The target was a bacterial protein, nucleotidyltransferase substrate binding protein like protein.

Target sequence: MLQKIHDKLEKLEKALEKLEFMLSKGIDKDRAYIDSSIQRFEFVFELFWKSLKAFLEYVGKPAIFPRQIFEEAYKGNLIDEEKTWLQMMKDRNQISHSYDESLADDIYNNIKTYLPILKGTFSKLKSLETDLVTNK

Starting binder sequence: QNARDVVLTEDDIIWFRRWVAAPDDDEDDTPDQQRLRRALKGLSDEEQMAFARKLLLAFSGGSAEEQQAGLRRILAQAQAAARRAGRQ

Every structure and binding outcome described here was computed, and none was measured.

## Trial 1: D11W+R18Q

The paired swap D11W+R18Q, in binder helix 1, was flagged as making little difference to predicted affinity. D11 had formed a salt bridge with target K90 and a hydrogen bond to target N93. Tryptophan lost the bridge, kept a hydrogen bond to N93 and lay against target M89. Q18 gave up arginine's salt bridge with target E46, but also removed a positive charge near target R92. Gains and losses may have cancelled, and the starting design remained the current lead.

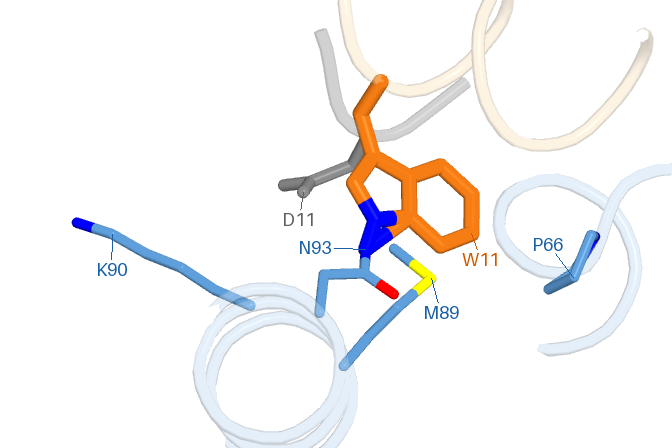
D11W is shown with the old side chain in gray, the new one in orange, and target P66, M89, K90 and N93 in blue. Only one of the repeated predictions is pictured each time, with dashes for its possible hydrogen bonds; a bond that most other predictions lack is treated as absent in the text.

## Trial 2: F59Y

With F59Y in helix 3, the binder was predicted to hold the target about as tightly as the current lead. Tyrosine kept phenylalanine's contacts with target P62, I64 and Q68 and added A63, while some packing elsewhere disappeared. The extra hydroxyl apparently offered no net benefit, and F59 stayed.

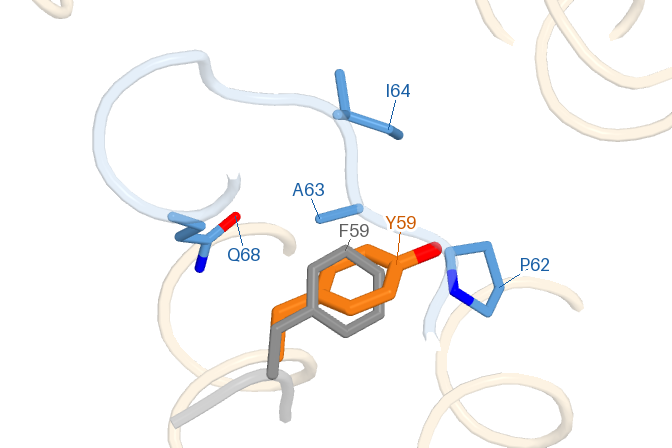
F59Y is shown beside target P62, A63, I64 and Q68.

## Trial 3: D12N

D12N, in helix 1, was predicted to disfavor complex formation strongly. Aspartate had rested against target R67 and formed a salt bridge with it. Asparagine touched target F65 instead, and the backbone hydrogen bond from binder V7 to R67 also vanished. Because the two side chains are nearly the same size, the missing negative charge was the likeliest cause. D12 was retained.

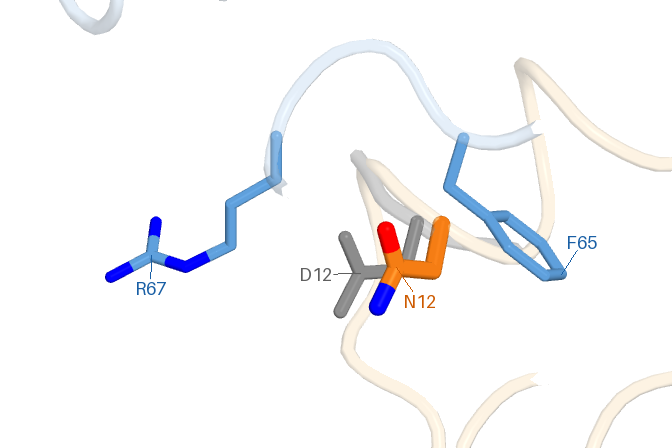
D12N is shown with target F65 and R67.

## Trial 4: A52L

A52L, in helix 3, registered a predicted gain in affinity. Alanine had packed against target F65, whereas the larger leucine only grazed it. Binder L71 gained contact with target I64, but binder F16 and W19 lost their packing on target F65 and I64, and binder V7 lost its hydrogen bond. These contacts did not readily explain the gain. The A52L variant became the current lead.

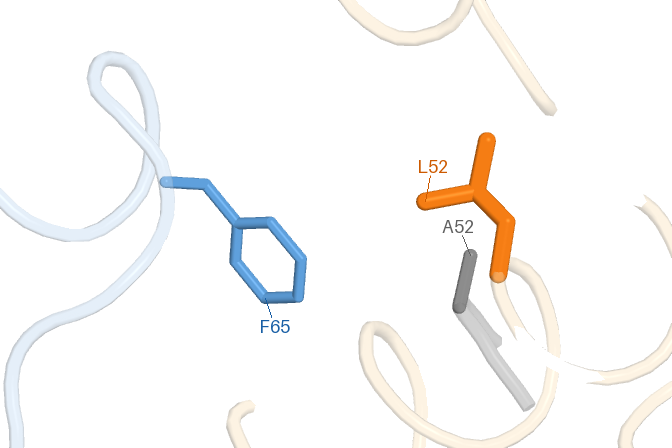
A52L is shown next to target F65.

## Trial 5: R18G+L55V

The binder carrying R18G+L55V was predicted to bind more loosely than the current lead. In helix 1, R18 had been hydrogen bonded to target N93, close to the like charge of target R92, and glycine made no lasting contact. In helix 3, valine touched target F65 as leucine had. The lost hydrogen bond, glycine's tendency to loosen helices or valine's smaller size could each have contributed. Neither swap was kept.

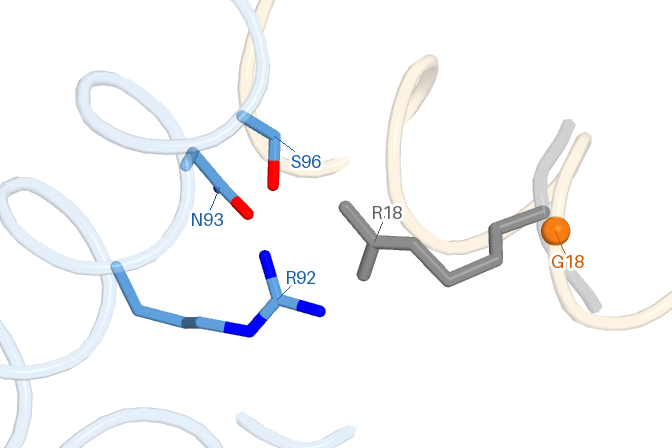
R18G is shown with target R92, N93 and S96.

## Trial 6: F59L

F59L, in helix 3, left predicted complex formation essentially unaffected. Leucine reached the same target residues as phenylalanine, namely P62, I64, F65 and Q68, which suggested that this patch did not require an aromatic ring. Binder W15 meanwhile traded target I64 and F65 for F45, E46 and M89. The current lead was unchanged.

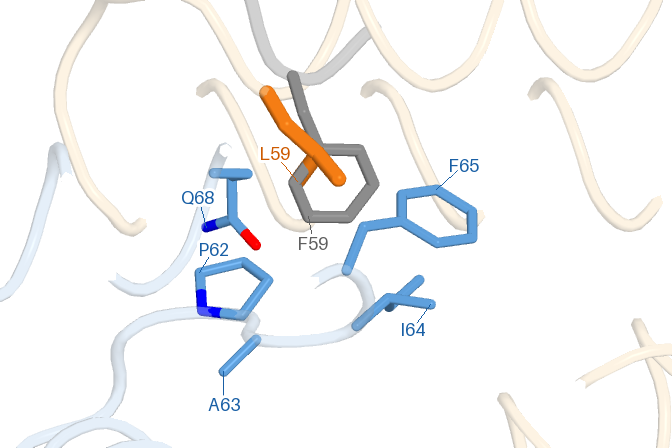
F59L is shown among target P62, A63, I64, F65 and Q68.

## Trial 7: D11M

D11M, in helix 1, was flagged for a large loss of predicted affinity. Methionine lay against target M89 and N93 but made neither the salt bridge to K90 nor the hydrogen bond to N93. Tryptophan in trial 1 had also lacked the bridge, yet kept the hydrogen bond and was tolerated. That pointed to the N93 bond as the more important one, although trial 1 involved a second swap and an earlier lead. D11 stayed.

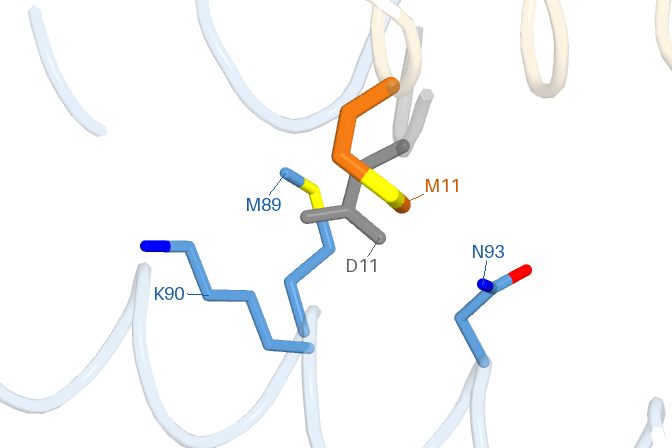
D11M is shown beside target M89, K90 and N93.

## Trial 8: W19F

With W19F in helix 1, the binder was predicted to grip the target more tightly. Tryptophan had made no consistent target contact in the current lead, and phenylalanine only brushed target I64. Elsewhere, binder R18 gained packing on target R92 and a hydrogen bond to S96, and binder D29 paired with target K53, although binder L71 left I64. The smaller ring may have helped indirectly, by letting other residues settle. W19F joined A52L in the current lead.

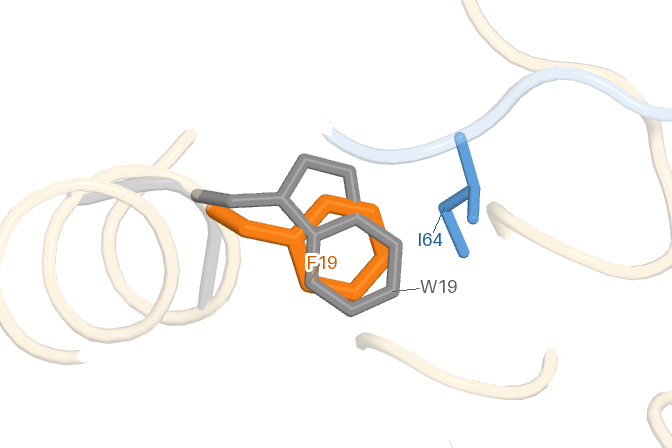
W19F is shown next to target I64.

## Trial 9: Q68T

Q68T, in binder helix 4, was expected to leave complex formation much as it was. Both glutamine and threonine made only glancing contact with target P62, and no other contacts changed. There seemed to be little at stake at this position, and the swap was not adopted.

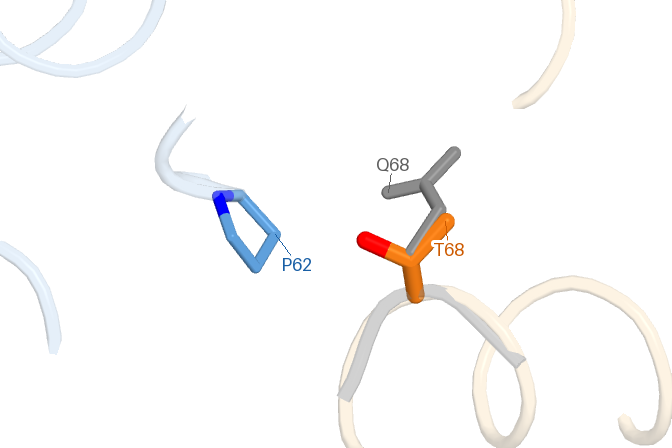
Binder Q68T is shown with target P62.

## Trial 10: Q33K

Q33K, in helix 2, registered a steep fall in predicted affinity. Glutamine had hydrogen bonded to target K53 and the backbone of target A63 while resting against I64. Lysine kept the last two contacts and gained a salt bridge with target E57, but replaced the K53 hydrogen bond with a close approach of like charges. Binder R18 also lost its hold on target R92 and S96. Repulsion and lost bonds probably outweighed the new bridge, and Q33 was retained.

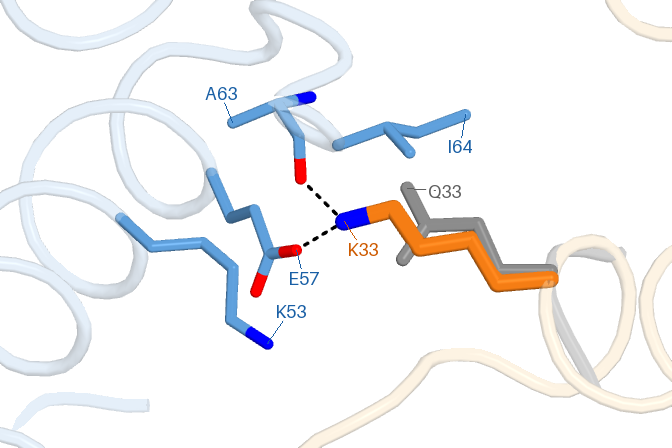
Q33K is shown among target K53, E57, A63 and I64.

## Trial 11: L56F

The binder with L56F in helix 3 was modelled as binding about as well as the current lead. Phenylalanine preserved leucine's contact with target F65 and extended to target R67, which also regained its hydrogen bond to the backbone of binder V7. The added contacts brought no evident advantage, so L56 stayed.

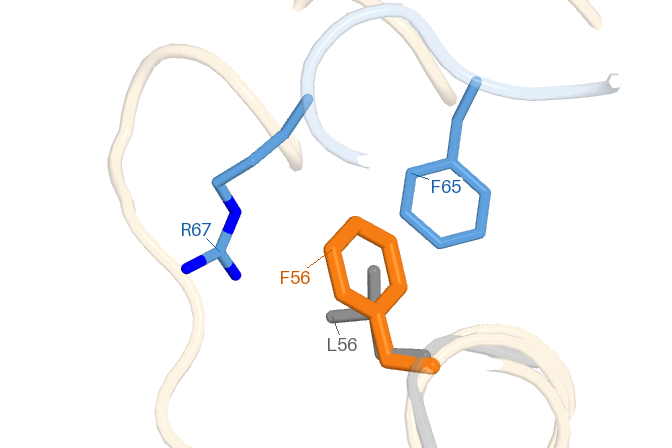
L56F is shown beside target F65 and R67.

## Trial 12: F19V

F19V, in helix 1, was computed to make complex formation far less favorable. Valine packed against target F65 in place of phenylalanine's light touch on I64. Binder W15 shifted from target I64 toward F45 and M89, and binder D11 lost its contacts with target M89 and K90. Since tryptophan had also fared worse than phenylalanine, the position may suit an intermediate size, and valine's branching is also awkward in a helix. F19 was kept.

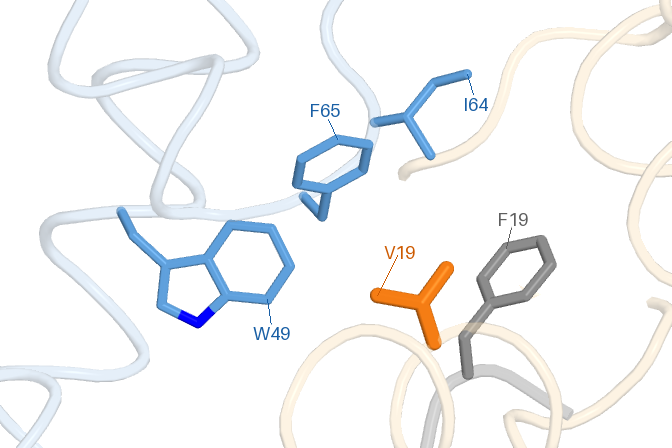
F19V is shown with target W49, I64 and F65.

## Trial 13: I14S+W15M

I14S+W15M, both in helix 1, was flagged for a large drop in predicted affinity. Isoleucine had packed against target N93, which serine scarcely reached. Tryptophan had covered target W49, I64, F65 and P66, whereas methionine touched P66 and M89. The links from binder D11 to target K90 and from binder R18 to target S96 also disappeared. Reduced packing was a plausible cause, but it could not be assigned to either swap. Both were discarded.

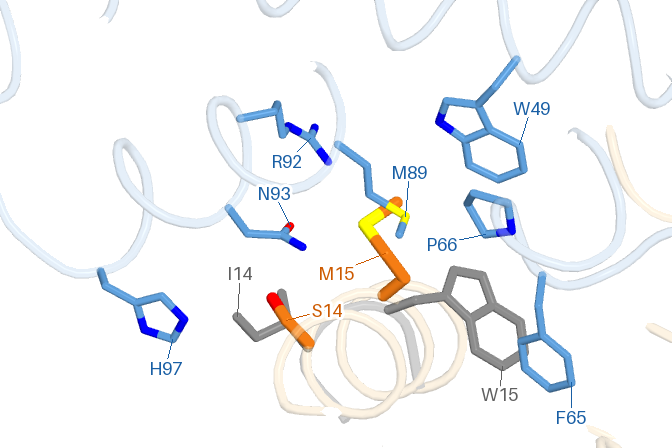
I14S+W15M is shown with target W49, F65, P66, M89, R92, N93 and H97.

## Trial 14: W15N+F59L

With W15N+F59L, the binder was predicted to bind more tightly than the current lead. In helix 1, asparagine kept only P66 of tryptophan's target contacts but added a hydrogen bond to target N93. In helix 3, leucine kept target F65 and Q68 while releasing P62 and I64. Binder F16 and F19 now both packed against target F65, and F19 against I64 as well.

F59L alone had been neutral in trial 6, hinting that W15N mattered, perhaps through its hydrogen bond and the room it left for neighboring rings. That test preceded W19F, however, so a joint effect remained possible. Both swaps entered the current lead.

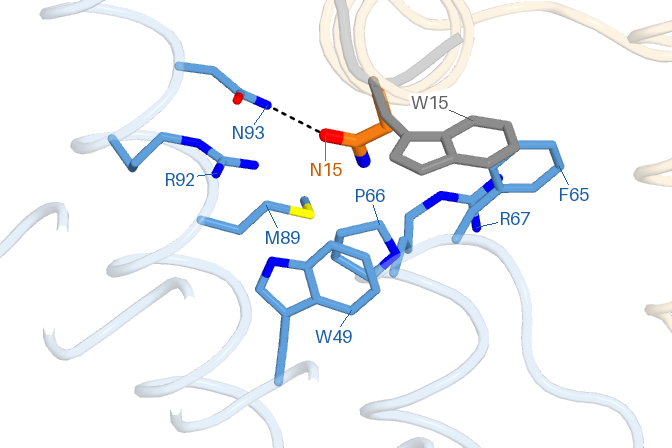
W15N is shown among target W49, F65, P66, R67, M89, R92 and N93.

## Trial 15: L71F

L71F, in helix 4, had little predicted effect on complex formation. Both side chains lay against target P62 and I64. Elsewhere, binder L59 regained those two residues and binder Q67 hydrogen bonded to target E72, while binder D26 and E27 lost their links to target K50 and K4. These changes may have balanced, and L71 stayed.

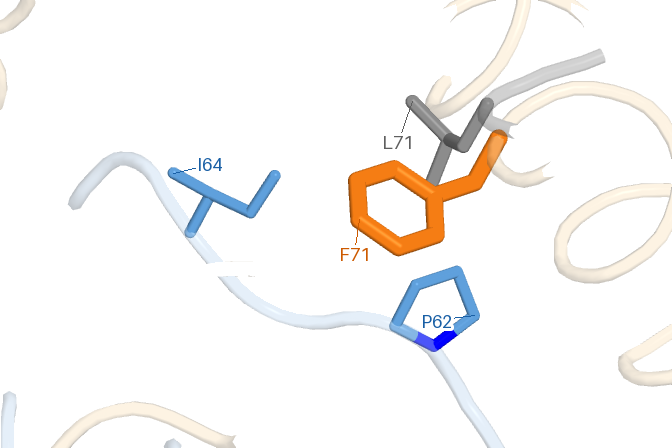
L71F is shown beside target P62 and I64.

## Trial 16: E10K

The binder bearing E10K in helix 1 was expected to bind much like the current lead. Glutamate had only skimmed target H97, and lysine found no steady partner. Even a charge reversal was tolerated, probably because the position lay at the edge of the interface. The swap was not carried forward.

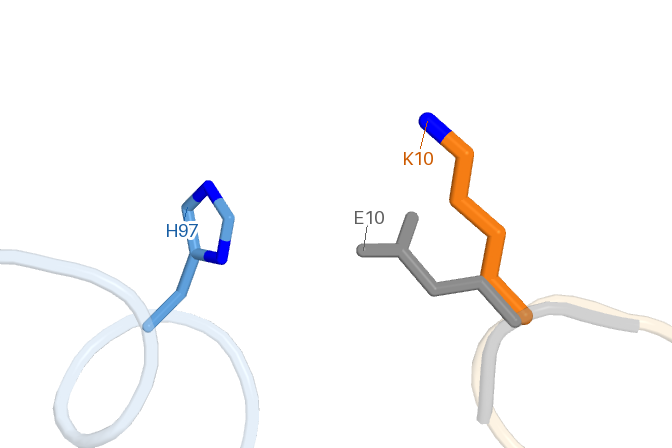
E10K is shown with target H97.

## Trial 17: Q68E

Q68E, in binder helix 4, was predicted to leave complex formation about the same. Glutamine had rested against target P62, and glutamate touched it more lightly. Together with Q68T, this suggested that the contact contributed little. The current lead was unchanged.

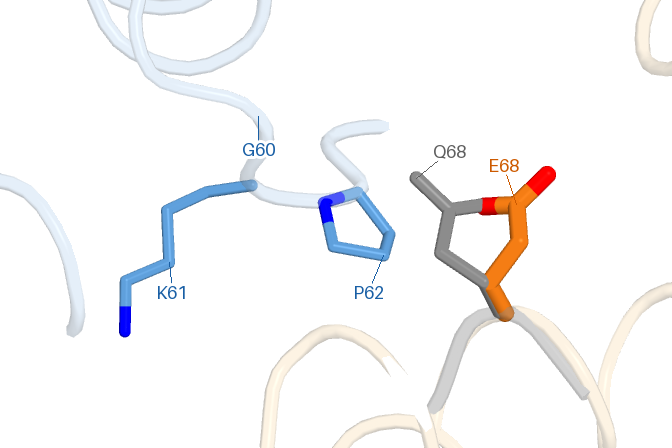
Binder Q68E is shown beside target G60, K61 and P62.

## The resulting design

The best design overall came from trial 14. It carried W15N+W19F+A52L+F59L, was predicted to bind far better than the starting design, and had a confidently modelled interface.

Final binder sequence: QNARDVVLTEDDIINFRRFVAAPDDDEDDTPDQQRLRRALKGLSDEEQMAFLRKLLLALSGGSAEEQQAGLRRILAQAQAAARRAGRQ

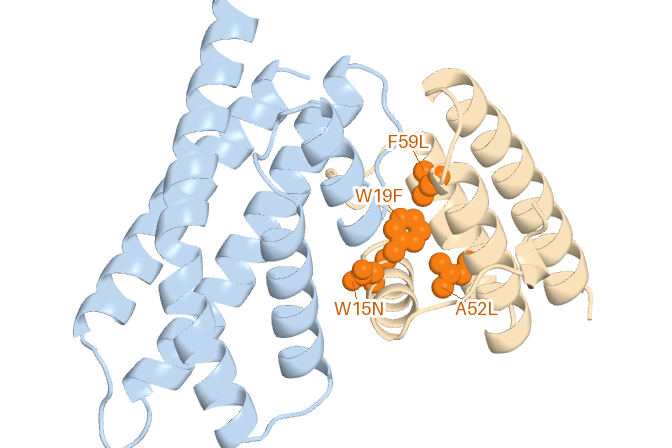
The whole final complex is shown with the target in pale blue, the binder in pale orange and the side chains that differ from the start as orange spheres.

The predictions favored a hydrophobic cover over the target loop containing P62, I64 and F65, supplied by binder F16, F19, L52, L55, L56, L59 and L71. Leucine was preferred to alanine at position 52, and phenylalanine to both tryptophan and valine at 19. Leucine sufficed at 56, 59 and 71, where aromatic rings brought no gain.

Around this patch, they favored closely matched polar groups. Binder D12 supplied a negative charge for target R67, and the acidic binder loop of D26, D28 and D29 met target K8, K50 and K53. Neutral Q33 on the binder hydrogen bonded to both target K53 and E57. Binder D11 and N15 offered hydrogen bonds to target N93, with binder I14 packed alongside and R18 bonded to target S96.

The swaps to avoid were those that removed the charge at binder position 12, put lysine at 33, replaced the hydrogen-bonding residue at 11 with methionine or shrank 19 to valine. R18G+L55V and I14S+W15M were disfavored as pairs. Binder positions 10 and 68 tolerated the polar and charged residues tried there, with little change in predicted affinity.